# Interface mutations in a minibinder against a DUF86 domain-containing protein

Target sequence: MNVEELKRRAITFEEELKAICDQSPEATAFAKYEPIVEVIRRAKAGQIVGPEQIPGMHYWHFETEILWKYEAMAEAFSRFSLLLSGLER

Starting binder sequence: DDEREEVIEELKEIMEEFAEEVEKRKEDGELSKEELKEFFEEYAGDLKDIFEEYEDDPELVKGVDNTWILFFLFIRKVRRNQ

Here is the predicted structure of the unmutated complex.
């Protein structure tokens, strides 16, 4: 696990979440979704030592358009998730 | 087991079919965000069906989640390169 790169991607993802947070009730809910907040915190603290999955993402993928509406945030999420999941080395 | 392996293969096929159809449509010109979204939603339905059937199997849920990550990565690459 590349802990330093994951930290950098977590910082970027957090910045993009903050940027969209006040733009809609849906964006606020996503930016405050506890599993995302918690995994970002751990990544920034260097506490993620192996691949993980963010719980409950099926709701955001299937029941919302959140990753289609906010493209810079979606890019940051994708890069963070790719490394977090272990799909990228 | 054999059933898990069959579902993992189905996830791979869904991703492969999506990628092939996107490449085929790109031959006719640039794909808009809206076109990619409509096309993606068809394949997203297949992923949702698999998730709903196997949501109690952590390894298959991981497979579904990983397929979503790959879909968005691929879509973003396509949009960036146009």
């Amino acid at each position: 696990m590349n802990v330093e790169e994951l930290k950098r991607r977590a910082i970027t993802f957090e910045e993009e979440l903050k940027a969209i947070c006040d733009q809609s009730p849906e964006a606020t809910a996503f930016a405050k979704y506890e599993p995302i907040v918690e995994v970002i915190r751990r990544a920034k603290a260097g506490q993620i030592v192996g691949p993980e999955q963010i719980p409950g993402m099926h709701y955001w993928h299937f029941e919302t358009e959140i990753l289609w509406k906010y493209e810079a945030m979606a890019e940051a999420f994708s890069r963070f998730s790719l490394l977090l999941s272990g799909l990228e080395r | 087991d054999d059933e898990r392996e069959e579902v993992i293969e189905e996830l791979k096929e869904i991703m492969e079919e999506f990628a092939e159809e996107v490449e085929k449509r790109k031959e006719d010109g640039e794909l808009s965000k809206e076109e990619l979204k409509e096309f993606f939603e068809e394949y997203a339905g297949d992923l949702k069906d698999i998730f709903e059937e196997y949501e109690d199997d952590p390894e298959l849920v991981k497979g579904v989640d990983n397929t979503w990550i790959l879909f968005f990565l691929f879509i973003r690459k396509v949009r960036r390169n146009q």

The target is a DUF86 domain-containing protein from a Betaproteobacteria bacterium, and the sequence shown may be a single domain of it. The binder has 82 residues and meets a mostly helical site through its second and third helices.

Helix 2 faces the target's aromatic His58, Phe62 and Trp68, together with the acidic Glu63, Glu65 and Glu71. Helix 3 shares part of this surface and extends to target Glu75, Ser81 and Leu82 and the loop residues Gln53 and Leu87. Both chains have a tryptophan at position 68.

Nothing here is measured: all structures and effects on binding are a model's predictions. Each variant is built on, and compared with, the best design so far, called the incumbent.

## Variant 1: p.Lys37Trp

The p.Lys37Trp mutation is predicted to diminish binding greatly. In the starting design, Lys37 on binder helix 2 forms a salt bridge with target Glu65 and lies against target Trp68. Tryptophan removes the charge and replaces a flexible chain with a bulky ring system, either of which could be costly. The variant cannot be placed on the target with confidence, so its contacts are unknown. The starting design remains the incumbent.

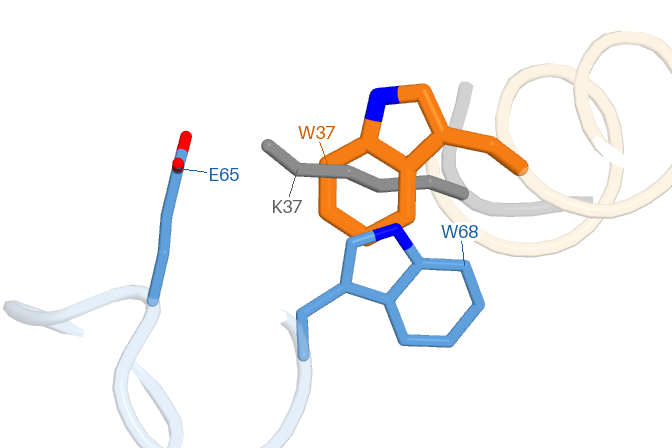
Binder p.Lys37Trp beside target Glu65 and Trp68, with the old side chain in gray, the new one in orange and target residues in blue. In every panel, a dashed line is a polar contact in that particular model; the text goes by what most predictions agree on, which may be fewer bonds.

## Variant 2: p.Phe51Tyr

With p.Phe51Tyr, the design is predicted to bind more tightly. Phe51 on binder helix 2 rests against target His58 and Phe62. Tyrosine preserves both contacts and adds a hydrogen bond to His58. The gain probably comes from its hydroxyl, which gives the histidine a polar partner without sacrificing the aromatic ring. This variant becomes the incumbent.

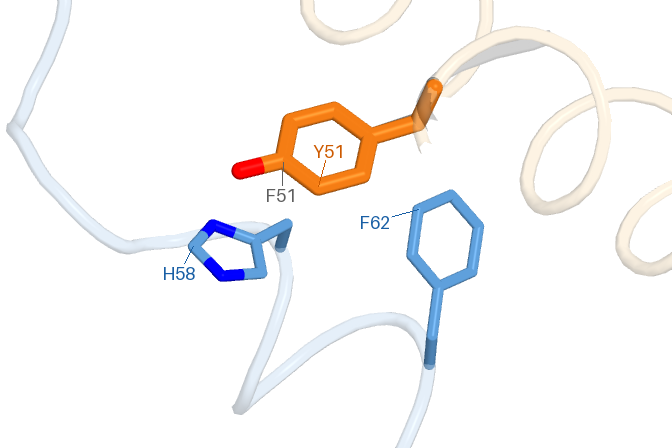
Binder p.Phe51Tyr with target His58 and Phe62.

## Variant 3: p.Lys37Ile

The p.Lys37Ile variant is a far poorer predicted binder and is discarded. Binder Lys37 reaches target Glu65 and Trp68, whereas the shorter, branched isoleucine makes no lasting contact with the target. Since hydrophobic replacements of very different sizes both fare badly, the position seems to depend on lysine's combination of charge and reach.

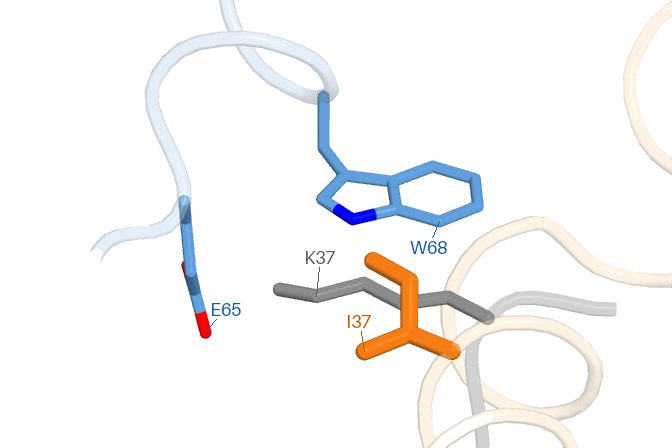
Binder p.Lys37Ile with target Glu65 and Trp68.

## Variant 4: p.Leu70Met

Predicted binding is essentially unchanged by p.Leu70Met. Leu70 on binder helix 3 touches the target loop residue Leu87, and methionine does the same. The two side chains are nonpolar and similar in size, so this contact appears to accept either shape. The incumbent keeps leucine.

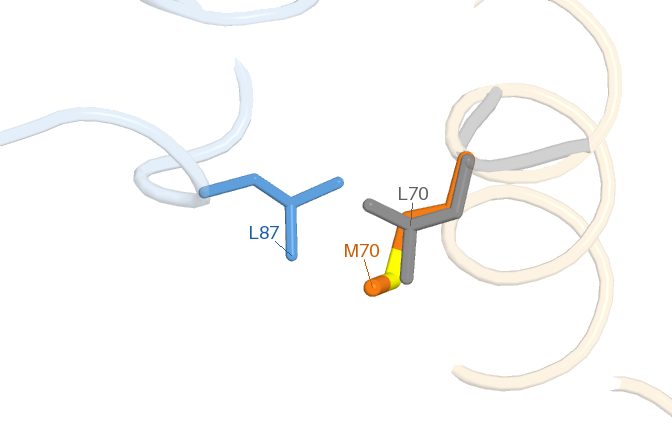
Binder p.Leu70Met next to target Leu87.

## Variant 5: p.Leu73Ile

The p.Leu73Ile mutation is expected neither to help nor to hurt, and it is not retained. Either isomer at this position on binder helix 3 lies against target Ser78 and Leu82, suggesting that the location of the branch matters little. Elsewhere, binder Val64 loses contact with target Phe62 at no evident cost.

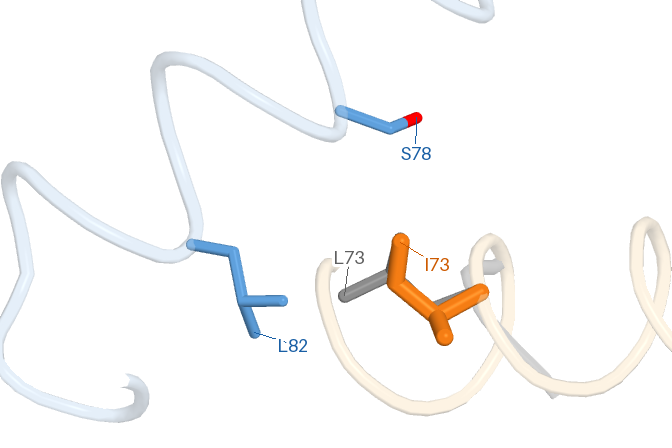
Binder p.Leu73Ile with target Ser78 and Leu82.

## Variant 6: p.Leu36Ala

The p.Leu36Ala variant is predicted to bind about as well as the incumbent, which stays in place. Leu36 on binder helix 2 only grazes target Trp68, as does alanine, so trimming it removes little direct contact. Some helix 3 interactions also disappear: binder Ile75 leaves target Trp68, and binder Arg76 and Arg79 lose, respectively, a backbone hydrogen bond and a salt bridge to target Glu71. The contacts do not explain why these losses are tolerated.

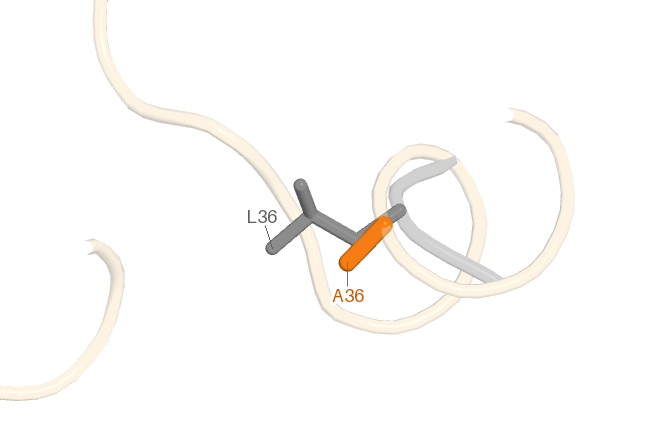
Binder p.Leu36Ala, with no target residue near enough to be drawn.

## Variant 7: p.Leu36Ala + p.Glu41Lys + p.Ile69Asn

Together, p.Leu36Ala + p.Glu41Lys + p.Ile69Asn are predicted to boost binding greatly. On binder helix 2, Glu41 holds a negative charge close to target Glu65, and lysine turns that pairing into a salt bridge. On helix 3, Ile69 contacts target Ser81 and Leu87, while asparagine instead sits against target Ser78 and Leu82 and hydrogen bonds to Ser78. Binder position 36 stays at the fringe of target Trp68.

Other contacts rearrange. Binder Lys62 gains a hydrogen bond to the backbone of target Ser85. Binder Asn66 switches its hydrogen bond from target Gln53 to Ser85 and also meets Leu82. Binder Lys33 loses its hydrogen bond to the backbone of target Trp68, and binder Phe72 leaves target Leu67.

Relief of charge repulsion and a better polar match to the target's serines are both plausible causes. Although p.Leu36Ala is neutral alone, neither of the other mutations is isolated, so the credit belongs to the set. All three are carried forward with Tyr51 in the new incumbent.

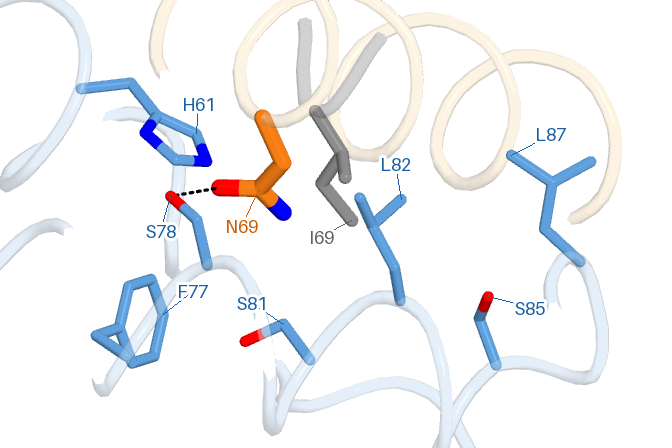
Binder p.Ile69Asn among target residues including Ser78, Ser81, Leu82, Ser85 and Leu87.

## Variant 8: p.Asn66Arg

The p.Asn66Arg mutation is expected to hurt badly and is dropped. Asn66 on binder helix 3 fits against target Leu82 and Leu87 and hydrogen bonds to Ser85. Arginine gives these up for contact with target Gln53, and the binder shifts on the site. Binder Lys62 loses its contact with target Gln53 and its hydrogen bond to the Ser85 backbone, and new helix 2 contacts with target His61 and Trp68 do not compensate. Arginine is probably too long for the space that the small amide occupies.

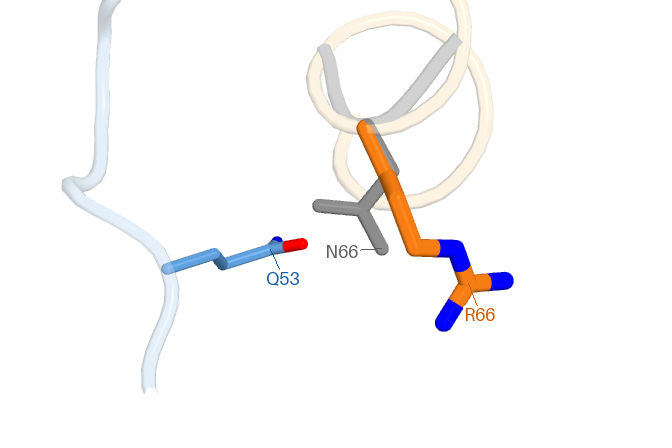
Binder p.Asn66Arg near target Gln53, with the old binder superposed on the new pose.

## Variant 9: p.Leu47Arg + p.Phe72Tyr + p.Arg79Phe

The variant carrying p.Leu47Arg + p.Phe72Tyr + p.Arg79Phe is predicted to bind much more weakly. In the incumbent, Leu47 on helix 2 covers target Phe62 and Arg79 on helix 3 pairs with target Glu71. Neither replacement holds a steady contact. Binder Phe72, also on helix 3, lies against target Trp68, Glu71, Ala74 and Glu75, whereas tyrosine contacts His61, Leu67 and Trp68 and hydrogen bonds to His61.

Binder Lys37 also trades target Glu65 for Glu71, and the hydrogen bonds from binder Tyr51 and Trp68 to the target are lost. Both nonpolar contact and charge pairing may contribute to the decline, but their effects cannot be separated. The incumbent stands.

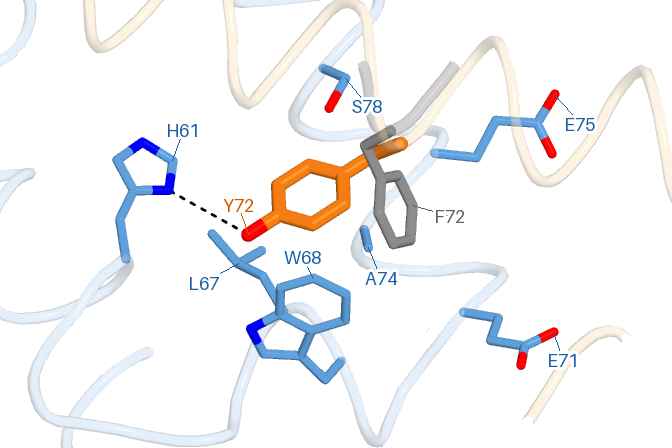
Binder p.Phe72Tyr with target residues including His61, Leu67, Trp68, Glu71, Ala74 and Glu75.

## Variant 10: p.Phe40Lys

Introducing p.Phe40Lys makes a much poorer predicted binder. Phe40 on binder helix 2 lies against target Trp68. Lysine still touches it, but a slender, charged chain is probably a poor substitute for an aromatic surface beside the indole. Binder Lys37 also loses contact with that tryptophan, and binder Trp68 loses its hydrogen bond to the backbone of target His61. A new hydrogen bond from binder Asn69 to target Ser81 does not offset the change, and Phe40 is kept.

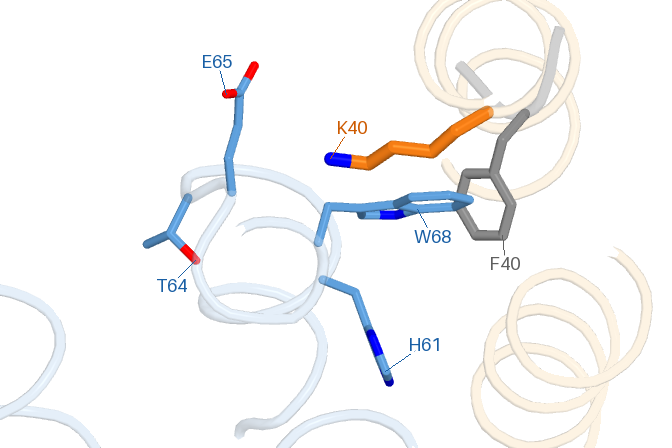
Binder p.Phe40Lys with target His61, Thr64, Glu65 and Trp68.

## Variant 11: p.Asn81Ser

The p.Asn81Ser mutation has no appreciable effect on predicted binding and is not adopted. The position lies at the end of binder helix 3, where neither asparagine nor serine consistently engages the target. An exchange of small polar residues outside the interface would be expected to matter little.

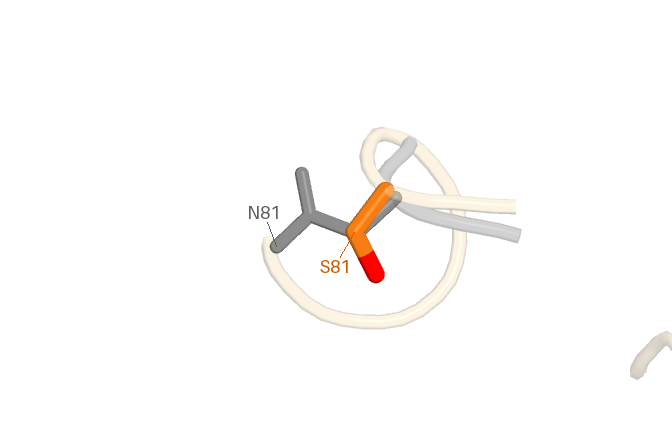
Binder p.Asn81Ser, with no target residue within drawing range.

## Variant 12: p.Ala44Tyr

The p.Ala44Tyr mutation is predicted to diminish binding. Ala44 on binder helix 2 only brushes target Phe62, while tyrosine makes fuller contact with it and hydrogen bonds to target Trp68. These added contacts do not account for the outcome. One possibility is that a large ring crowds a region already served by binder Phe40 and Leu47. Alanine stays.

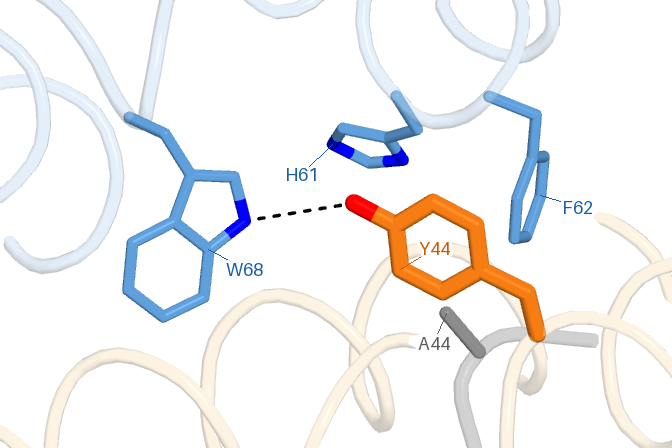
Binder p.Ala44Tyr with target His61, Phe62 and Trp68.

## Variant 13: p.Trp68Gln + p.Phe72Tyr + p.Arg76Val

Combining p.Trp68Gln + p.Phe72Tyr + p.Arg76Val on binder helix 3 is expected to hurt severely. Binder Trp68 spans target His61, Phe62 and Leu67 and hydrogen bonds to the His61 backbone, but glutamine merely rests against His61. Binder Arg76 forms salt bridges with target Glu71 and Glu75, while valine offers only an uncharged contact with Glu75. Binder Tyr72 again hydrogen bonds to target His61 and leaves Glu71 and Glu75.

The loss of aromatic surface and positive charge is a likely explanation, although tyrosine, which is not tested alone, could also contribute. None of the three is carried forward.

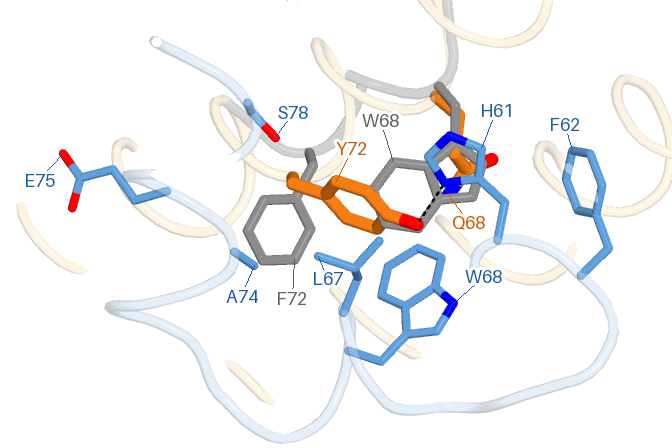
Binder p.Trp68Gln + p.Phe72Tyr with target residues including His61, Phe62, Leu67, Trp68 and Ala74.

## Variant 14: p.Lys33Arg + p.Asn69Lys + p.Phe72Pro

With p.Lys33Arg + p.Asn69Lys + p.Phe72Pro, the design is predicted to bind far more weakly, so the incumbent is unchanged. Arginine at position 33 on binder helix 2 preserves the salt bridge to target Glu71. Binder Lys69 reaches out to hydrogen bond with target Gln53, lies along Ser81 and Leu82, and bonds to Ser78 through its own backbone. Binder Pro72 touches only target Ala74 and Ser78, giving up the phenyl ring's contacts with Trp68, Glu71 and Glu75.

Elsewhere, binder Lys37 loses its salt bridge to target Glu65, and binder Glu34 approaches the like-charged target Glu71. Proline lacks a backbone NH and may distort helix 3, but its share of the loss is not isolated.

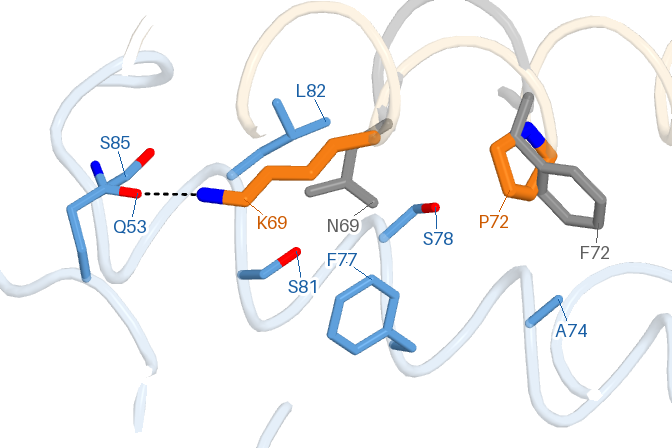
Binder p.Asn69Lys + p.Phe72Pro with target residues including Gln53, Ala74, Ser78, Ser81 and Leu82.

## Variant 15: p.Arg80Lys

The p.Arg80Lys variant is a comparable predicted binder and does not replace the incumbent. Near the end of binder helix 3, both arginine and lysine form a salt bridge with target Glu75, as befits their shared charge. Added contacts from binder Ala36 to target Trp68 and from binder Arg76 to target Glu75 bring no clear benefit.

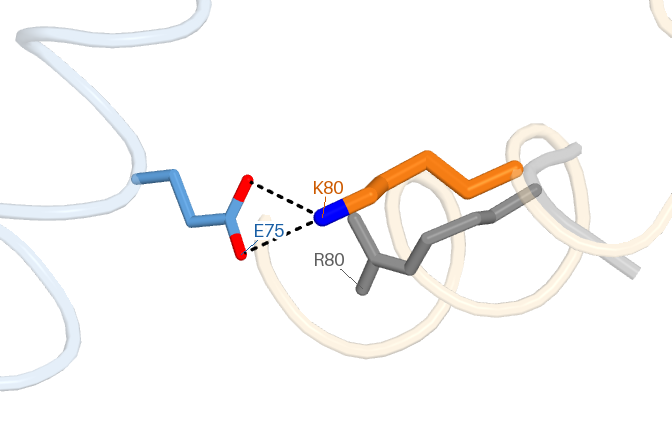
Binder p.Arg80Lys beside target Glu75.

## Variant 16: p.Arg80Glu

Reversing the charge with p.Arg80Glu leaves predicted binding about the same. The binder's salt bridge to target Glu75 gives way to two neighboring negative charges, so the contacts alone would suggest a penalty. Solvent may screen this pair near the helix end, making the charge at position 80 unimportant. The incumbent retains arginine.

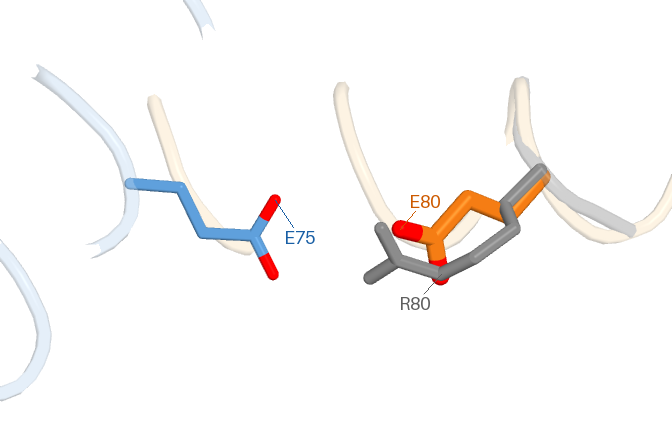
Binder p.Arg80Glu beside target Glu75.

## Variant 17: p.Leu47Glu

The p.Leu47Glu mutation is predicted to diminish binding sharply and is rejected. Binder Leu47 provides a nonpolar partner for target Phe62. With glutamate there, the model finds no reliable arrangement of the complex, so no new contacts can be described. Burying a carboxylate against a phenyl ring, near target Glu63, is probably unfavorable. A need for nonpolar character would also fit variant 9, although arginine at this position is only one of its mutations.

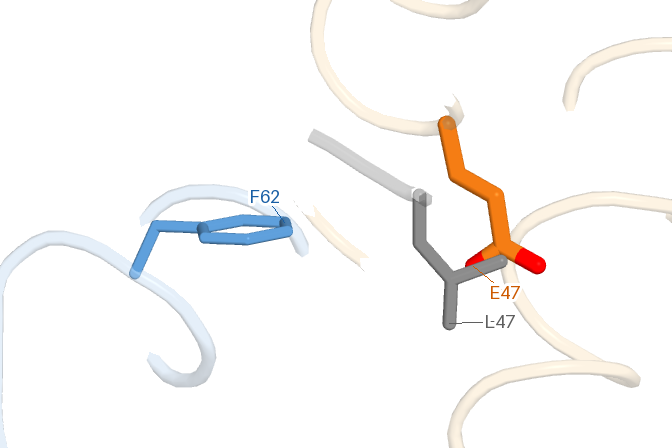
Binder p.Leu47Glu next to target Phe62.

## Variant 18: p.Lys37Ile + p.Phe40Thr + p.Val64Phe

The set p.Lys37Ile + p.Phe40Thr + p.Val64Phe yields a far poorer predicted binder and is not kept. In the incumbent, Lys37 and Phe40 both contact target Trp68, Lys37 pairs with target Glu65, and Val64 on helix 3 touches target Phe62. The variant's placement is too uncertain to assign contacts. Because p.Lys37Ile is very damaging alone, it could be enough to explain this outcome, and little can be inferred about the other two mutations.

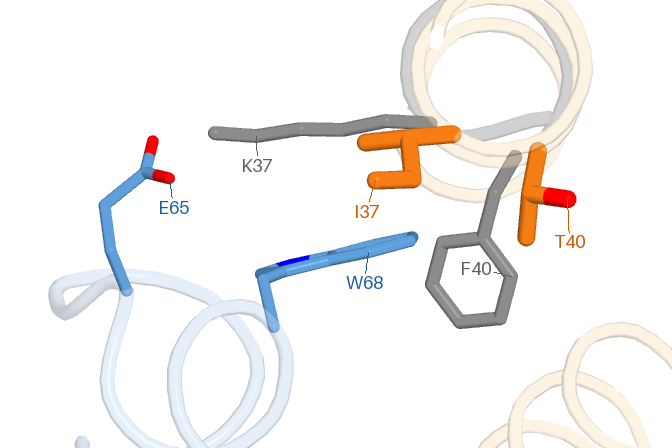
Binder p.Lys37Ile + p.Phe40Thr with target Glu65 and Trp68.

## Variant 19: p.Lys48Arg + p.Tyr51Lys + p.Lys62Thr

The combination p.Lys48Arg + p.Tyr51Lys + p.Lys62Thr is expected to hurt greatly. On binder helix 2, Arg48 reproduces lysine's contact with target Phe62 and its salt bridge to Glu63. Binder Lys51 still hydrogen bonds to target His58 but lacks tyrosine's ring contact with it. On helix 3, Lys62 lies against target Gln53 and Ser85 and bonds to the Ser85 backbone, whereas threonine scarcely reaches Gln53.

The binder moves, gaining contacts with target Trp68 while its Leu47 and Val64 leave target Phe62 and its Asn66 leaves target Leu82. Positions 51 and 62 look the likelier causes, though neither is isolated. The incumbent is retained.

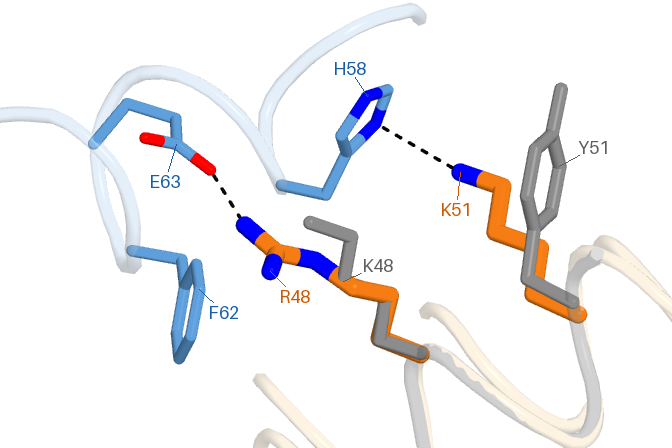
Binder p.Lys48Arg + p.Tyr51Lys with target His58, Phe62 and Glu63, the old binder superposed on the new pose.

## Final design: p.Leu36Ala + p.Glu41Lys + p.Phe51Tyr + p.Ile69Asn

The best design overall is variant 7, which inherits Tyr51 from variant 2. It is predicted to bind far more tightly than the starting design, and its interface is modelled with confidence.

Final binder sequence: DDEREEVIEELKEIMEEFAEEVEKRKEDGELSKEEAKEFFKEYAGDLKDIYEEYEDDPELVKGVDNTWNLFFLFIRKVRRNQ

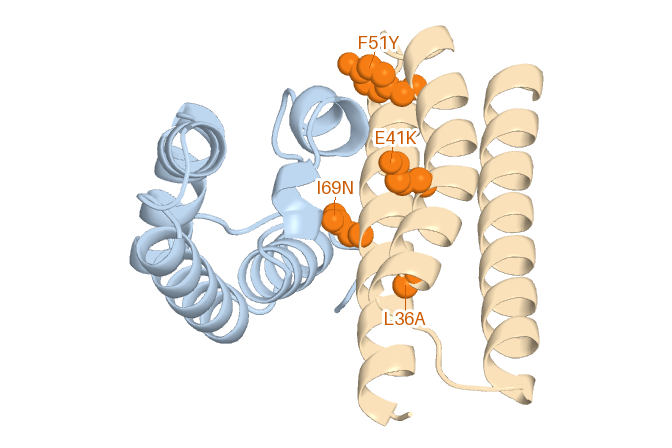
The final complex, with the target in pale blue, the binder in pale orange and the side chains that differ from the start as orange spheres.

## What this target wants from a binder

The predictions favor nonpolar cover for the target's aromatic residues, most clearly binder Phe40 against target Trp68 and binder Leu47 against target Phe62. Binder Trp68 and Phe72 extend this core, although they are altered only in combinations. At binder position 51, tyrosine is preferred to phenylalanine, offering target His58 both a ring and a hydrogen bond.

Around the core, the predictions favor positive charge facing the target's glutamates and compact polar groups facing its serines. Single mutations support binder Lys37 opposite target Glu65 and binder Asn66 opposite target Ser85. Binder Lys41 and Asn69, which meet target Glu65 and Ser78 respectively, are supported as part of a set.

The changes to avoid are charged residues at binder positions 40 and 47, hydrophobic replacements at 37, and large side chains such as tyrosine at 44 or arginine at 66. Proline within helix 3 is also suspect. Conservative exchanges at 70, 73 and 81, alanine at 36 and either charge at 80 make little predicted difference.